Minibinder variants against a DUF4375 domain-containing protein

The target is a DUF4375 domain-containing protein from Bacteria candidate phyla.

Target sequence: MMQLVQEKFGDDTDIDFLNQEAGRLYDIFGDNLVDYFEPMLTEGQKEEFDKLVDQGANQDNLLNYLVDNIPDLETQILQVLVQFREQYLRQQQEA

Starting binder sequence: SPESAKRARNFIKQFISETKNKKNKEKAKEILKLFEKVSDSERAQELAILYMLLIFVFAGDGNSEPTVKLISKFLDMLIKELEKIIN

Computed backbone of the complex, before any changes:
């Protein structure tokens, strides 16, 4: 996400701001992916996914579970990124 | 644009230097060779930027085996897209 923040604000922006913003975007994008794809799981897959959540699986493990269990998910993830990037680059900065 | 071409090239080079997985590193080196053949194409620049942004989402602190496999799939998709532009 650092690369997307640099695209919006420019490479000469304060590095501490860029790092903080990149972390924020990473978390938002990960949550958006889970929210977008979790409804596509079967009931059995939802049970397995919920067990991973209860075991404290991190976001990367949860996202990889979705990729392994939803056919062609990698193509759909790209589409989500395209929409996320367009929204972010056109979004006004928060005051 | 020249800035987009530079950005795409730098992303590919950055991933090559940072990745610890040998197969993904070799795929990224192939991507760089393919990209240099079409680096003046706006479509190639856009695709390289988008796929590398996606790869960096998963390449952060996550070096798990499933993450490495997902990155490998994105690299394969980018190779395929660049080969389409070359042809």
């Amino acid at each position: 996400m650092m690369q997307l923040v640099q695209e919006k604000f420019g490479d000469d922006t304060d590095i501490d701001f860029l790092n903080q913003e990149a972390g924020r975007l990473y978390d938002i994008f990960g949550d958006n992916l889970v929210d977008y794809f979790e409804p596509m799981l079967t009931e059995g897959q939802k049970e397995e996914f919920d067990k991973l959540v209860d075991q404290g699986a991190n976001q990367d493990n949860l996202l990889n579970y979705l990729v392994d269990n939803i056919p062609d998910l990698e193509t759909q993830i790209l589409q989500v990124l395209v929409q996320f990037r367009e929204q972010y680059l056109r979004q006004q900065q928060e005051a | 644009s020249p800035e987009s071409a530079k950005r795409a090239r730098n992303f590919i080079k950055q991933f090559i230097s940072e990745t610890k997985n040998k197969k993904n590193k070799e795929k990224a080196k192939e991507i760089l060779k393919l990209f240099e053949k079409v680096s003046d194409s706006e479509r190639a620049q856009e695709l390289a930027i988008l796929y590398m942004l996606l790869i960096f989402v998963f390449a952060g602190d996550g070096n798990s085996e499933p993450t490495v496999k997902l990155i490998s799939k994105f690299l394969d998709m980018l190779i395929k897209e660049l080969e389409k532009i070359i042809n």

All structures and effects on binding described here are computed predictions, not measurements.

Round 1 mutates the starting binder, L to F at position 54. The variant is predicted to be a far weaker binder than the start, which remains the running best. Binder L54, on helix 3, rests against target I77, L78 and L81. The variant cannot be placed reliably, but a rigid ring may fit this hydrophobic patch less well than leucine.

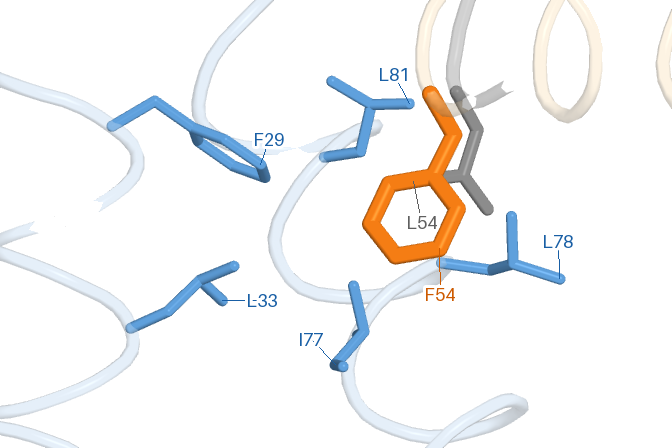
L to F at position 54, with the old side chain gray, the new one orange, and target F29, L33, I77, L78 and L81 blue. Only one of the repeated predictions is pictured each time, with dashes for its possible hydrogen bonds; the text follows the consensus of the predictions, so the two can differ.

Round 2 combines F to T at position 11, L to M at 53 and L to F at 54. In the model, these render the binder less sticky toward the target. Originally binder F11 touches target Q3, and binder L53 touches Q3 and L4; the new contacts are uncertain. F54 is unfavorable alone and could account for the loss.

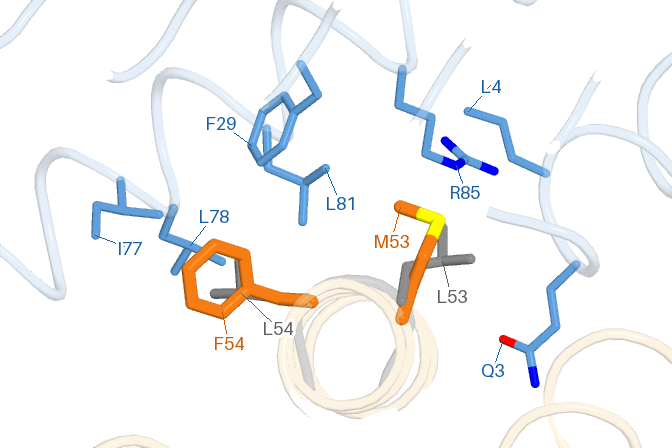
L to F at 54 and L to M at 53, near target Q3, L4, I77, L78 and L81.

Round 3 is P to R at position 66. The model suggests that this greatly hinders recognition of the target. Binder P66, on helix 4, lies against target N64. With no dependable pose for the variant, the contacts do not explain why arginine fares poorly in this sequence.

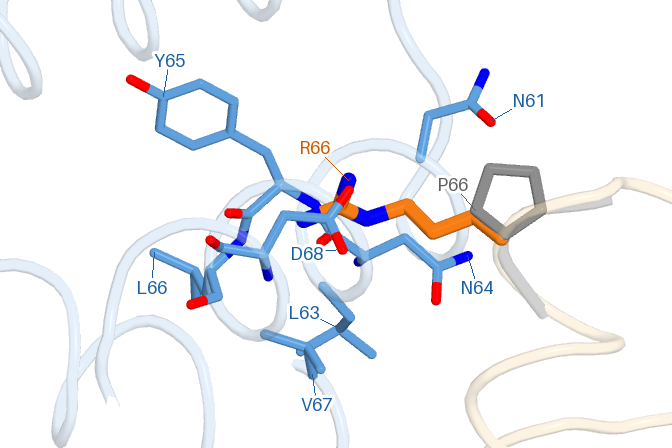
P to R at 66, laid onto the earlier pose, near target N64, V67 and D68.

Round 4 sets F to Y at position 58 against the running best, and predicted binding strongly favors the running best. Binder F58, on helix 3, meets target L63 and I77. The variant's placement is unresolved, though burying a hydroxyl between these nonpolar side chains could be costly.

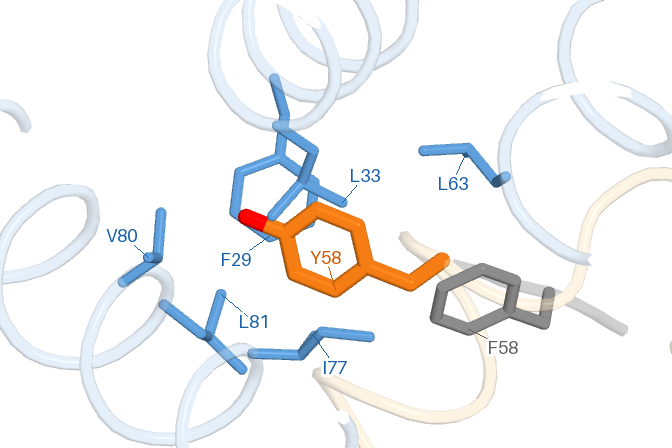
F to Y at 58, laid onto the earlier pose, near target F29, L63 and I77.

Round 5 pairs L to Y at position 50 with K to T at 73. This variant is expected to bind far more weakly than the running best. Binder L50 leans on target V82 and R85, and binder K73 on target E74. No trustworthy arrangement emerges for the variant, and either mutation could be responsible.

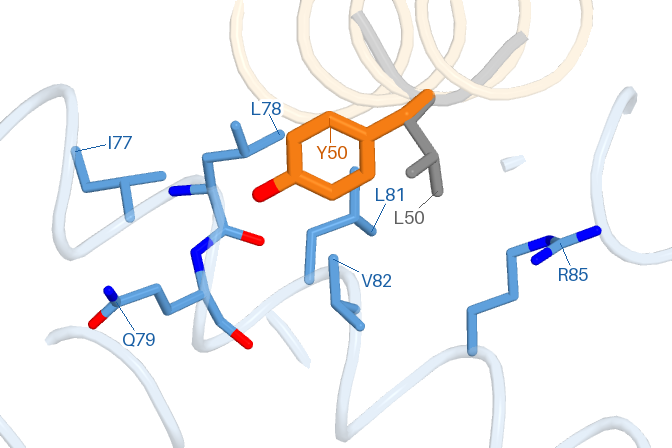
L to Y at 50, laid onto the earlier pose, near target L78, V82 and R85.

Round 6, R to A at position 7, renders the binder much less sticky in the prediction. Binder R7, on helix 1, lies along target E7. The alanine variant has no settled pose, and a methyl group is plausibly too short to keep that contact.

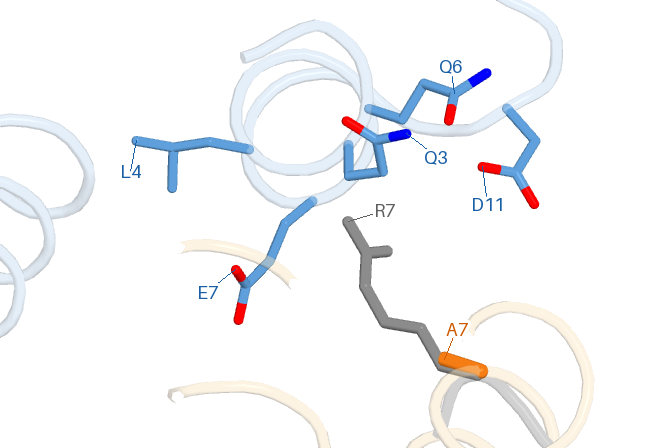
R to A at 7, laid onto the earlier pose, near target Q3, E7 and D11.

Round 7 is F to L at position 56. The model suggests that recognition suffers badly. Binder F56, on helix 3, touches target Q3. Leucine may offer that glutamine less than the flat ring does, but the variant is too poorly placed to confirm this.

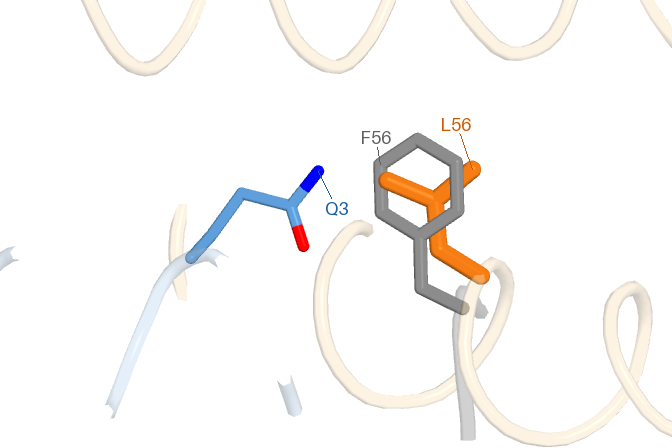
F to L at 56, beside target Q3.

Round 8 combines G to D at position 62 with P to S at 66. In computed binding, the advantage goes to the running best by a wide margin. Binder G62 sits in a loop without lasting target contact, while P66 meets target N64. The new pose is uncertain. Glycine and proline both shape the backbone, so either replacement might disturb the approach to helix 4.

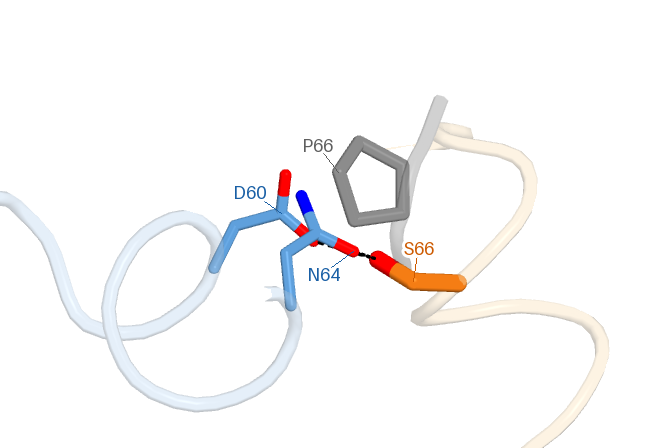
P to S at 66, near target D60 and N64.

Round 9 is R to K at position 7. The variant is about equal in predicted binding to the running best, which is still the start. Where arginine rests against target E7, lysine forms a salt bridge with it, but also approaches the positive charge of target R85. Attraction and repulsion may roughly cancel.

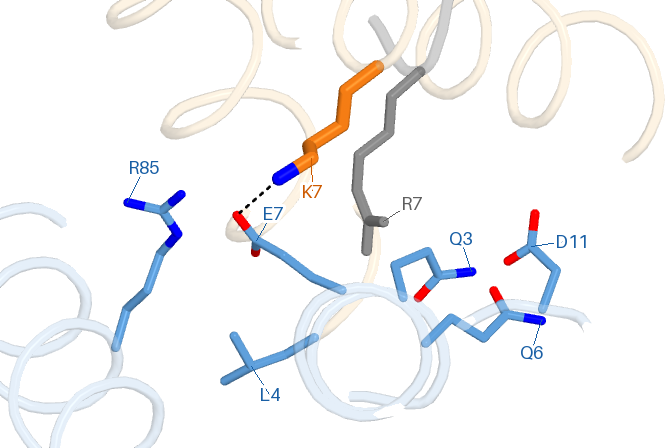
R to K at 7, near target E7, D11 and R85.

Round 10 makes L to N at position 50 and V to Y at 57. Together they render the binder stickier in the model, and the variant becomes the running best. Binder N50 keeps leucine's contact with target V82 but not with R85. Binder Y57, also on helix 3, retains valine's contacts with target M1, Y26 and F29, and adds hydrogen bonds to target Q59 and the G30 backbone. A larger side chain plausibly fills this aromatic pocket better, although neither mutation is tested alone.

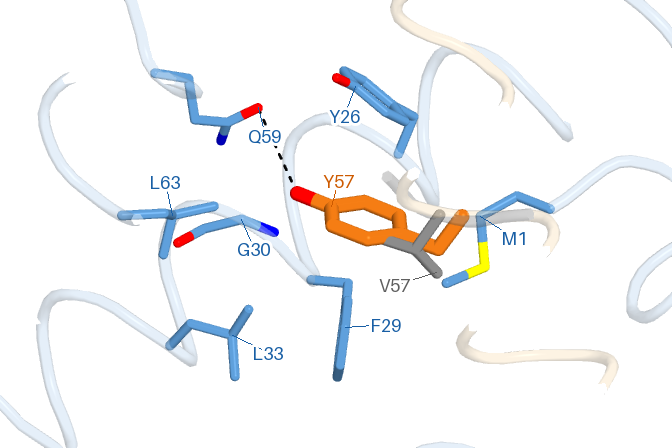
V to Y at 57, among target M1, Y26, F29, G30 and Q59.

Round 11 brings R to Y at position 7, F to Q at 11 and L to F at 70. The model suggests little effect on recognition, and the mutations are not kept. Binder Y7 still touches target E7 and adds a hydrogen bond to the Q3 backbone, while binder Q11 stays against Q3. Binder F70 extends beyond target V67 to E74 and I77. Losses may offset these gains: binder Y57 gives up its bond to target G30, and binder P66 and M77 part from target N64 and T75, respectively.

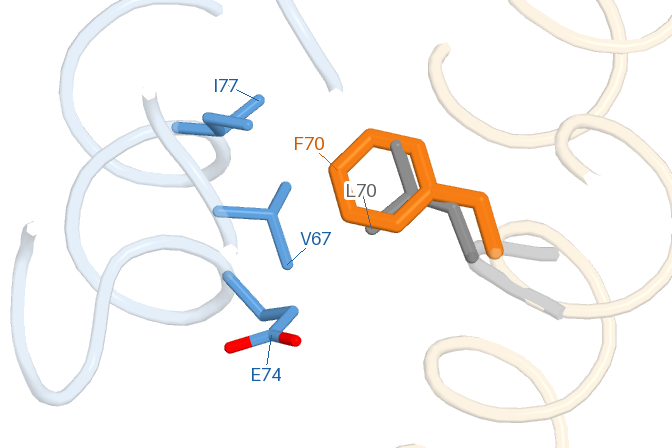
L to F at 70, near target V67, E74 and I77.

Round 12 tries P to R at position 66 on the current running best. The predicted advantage goes to the variant, which is carried forward. Binder R66 keeps the contact with target N64 and forms a salt bridge with target D68, a likely source of the gain. Binder Y57 picks up target L33 while losing its hydrogen bonds to G30 and Q59. The same mutation fares far worse in round 3, so context matters; perhaps N50 and Y57 seat the binder where arginine can reach its partner.

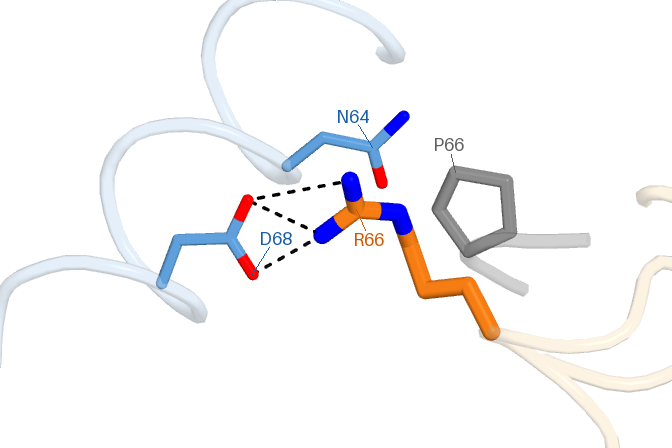
P to R at 66, near target N64 and D68.

Round 13 is Y to F at position 57. The variant is essentially no different from the running best in modelled binding, so tyrosine stays. Binder F57 keeps the contacts with target M1, Y26, F29 and L33 and adds L63. The ring seems to matter more than the hydroxyl.

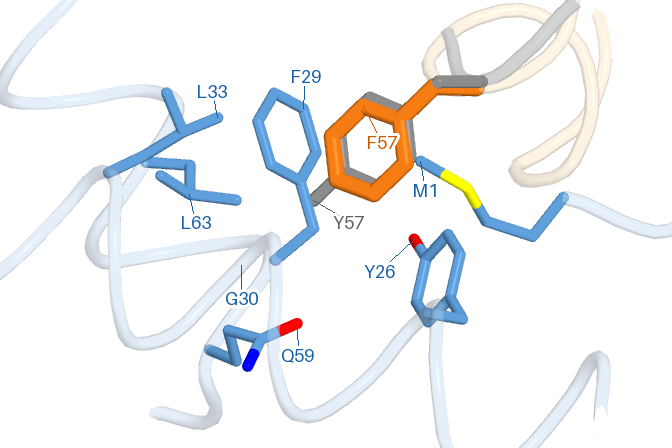
Y to F at 57, among target M1, Y26, F29, L33 and L63.

Round 14, F to M at position 11, is predicted to make the binder stickier and joins the running best. Binder M11, on helix 1, touches target Q3 just as phenylalanine does. Elsewhere binder L53 gains target L81, and binder R7 loses a salt bridge with target E7. Flexible methionine may let the helices settle differently, but the contacts give no clear explanation.

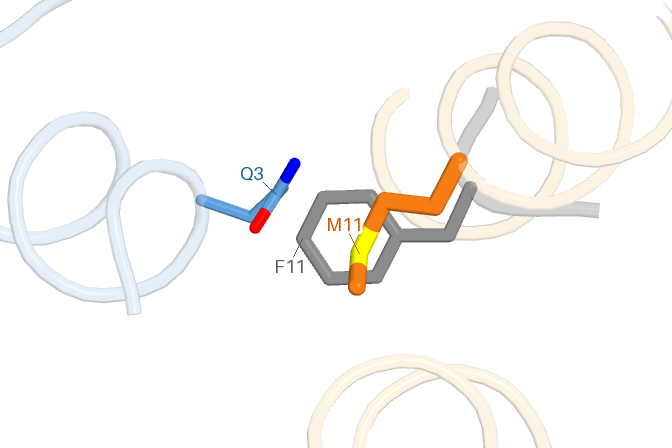
F to M at 11, beside target Q3.

Round 15 repeats Y to F at position 57, now alongside binder M11. The model suggests that recognition is about unchanged, and tyrosine is retained. Both rings contact target M1, Y26, F29, L33 and L63, with phenylalanine also touching G30. The hydroxyl again looks dispensable.

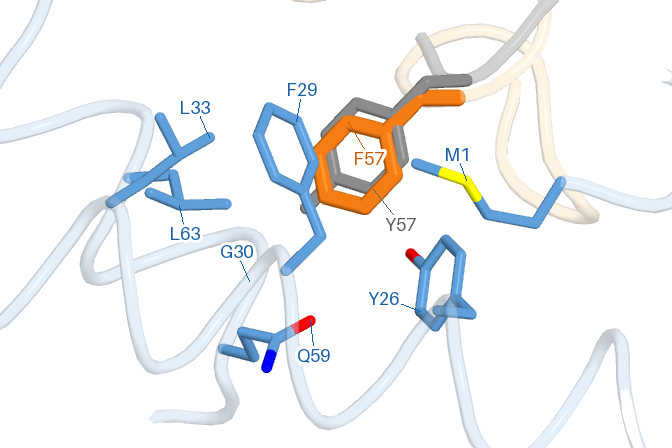
Y to F at 57, among target Y26, F29, G30, L33 and L63.

Round 16 compares Y to L at position 57 with the running best, and the running best has the advantage in predicted binding. Binder L57 holds target Y26, F29 and L63 but no longer reaches M1 or L33. Binder L53, L54 and M77 also lose target L81, F29 and T75, respectively. Hydrophobicity alone appears insufficient here without the size and flat face of a ring.

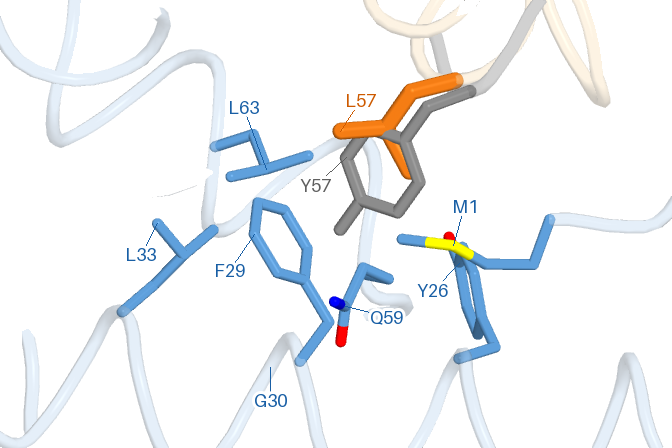
Y to L at 57, among target M1, Y26, F29, L33 and L63.

Round 17 pairs Y to I at position 57 with F to E at 74. The variant is computed to be a far weaker binder than the running best. Binder I57 touches target M1, F29 and L81, giving up Y26, L33 and L63. On helix 4, binder F74 lies against target E74 and I77; its replacement loses I77 and puts a negative charge beside the target's glutamate. Binder L53, L54 and M77 also shed contacts, though F58 gains target L63. Poorer filling and charge repulsion may both contribute, in unknown shares.

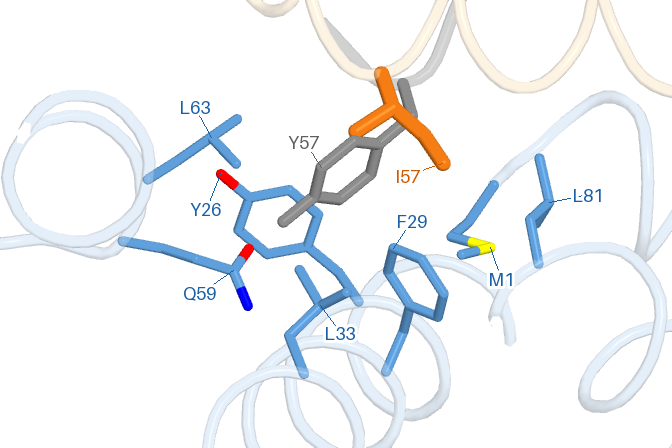
Y to I at 57, among target M1, Y26, F29 and L81.

Round 18 makes N to H at position 24, F to N at 56 and D to K at 61. These render the binder stickier in the prediction, and all are kept. Binder D61, on helix 3, sits near the like charge of target D60, whereas K61 forms a salt bridge with it and also lies against target Y26 and hydrogen bonds to it. Binder N56 replaces the ring's contact with target Q3 by a hydrogen bond, which the leucine side chain of round 7 cannot make. Binder position 24, on helix 2, has no persistent target contact with either residue. Binder R66 gains target V67, while binder M77 loses target T75. The charge reversal and new hydrogen bonds are plausible causes, but no mutation is isolated.

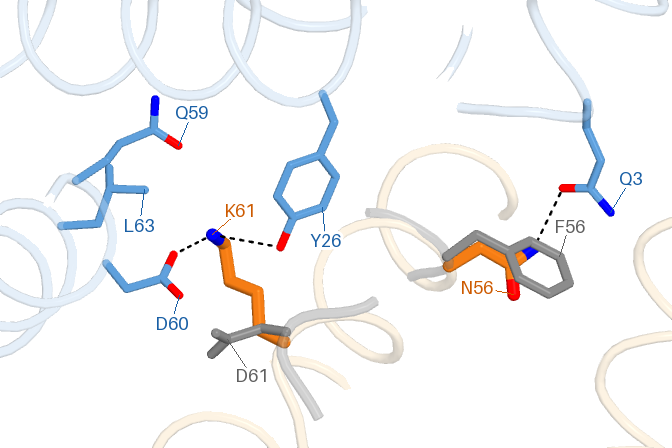
D to K at 61 and F to N at 56, near target Q3, Y26 and D60.

The round 18 variant is the best of the series, with a confidently modelled interface and far better predicted binding than the start. It carries M11, H24, N50, N56, Y57, K61 and R66.

Final binder sequence: SPESAKRARNMIKQFISETKNKKHKEKAKEILKLFEKVSDSERAQELAINYMLLINYFAGKGNSERTVKLISKFLDMLIKELEKIIN

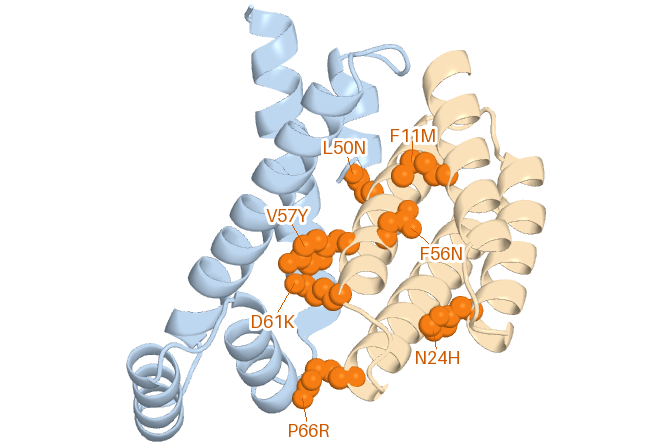
The final complex, with the target pale blue, the binder pale orange, and side chains that differ from the start as orange spheres.

The predictions favor a hydrophobic center on binder helix 3. L54 lies against target F29, I77, L78 and L81, flanked by binder Y51, L53 and F58. Position 57 does best with an aromatic ring, tyrosine or phenylalanine, against target M1, Y26, F29 and L33. From helix 4, binder F74 adds cover over target I77.

Around that center, the predictions favor complementary charges and polar partners: binder K61 with target D60, binder R66 with target D68, and binder E46 and N50 with target R85. Target Q3 is met by methionine at binder position 11 and by hydrogen bonds from binder Q14 and N56. Position 7 appears to need a long side chain that reaches target E7, and the final arginine also pairs with target D11.

The predictions argue against phenylalanine at binder position 54, tyrosine at 58, alanine at 7, leucine at 56 and smaller aliphatic residues at 57. Acidic side chains facing target D60 or E74 also look unfavorable, though that evidence comes from combined mutations. Arginine at 66 helps only in the design that already holds N50 and Y57, which suggests that a salt bridge at the rim pays off when the center is well seated.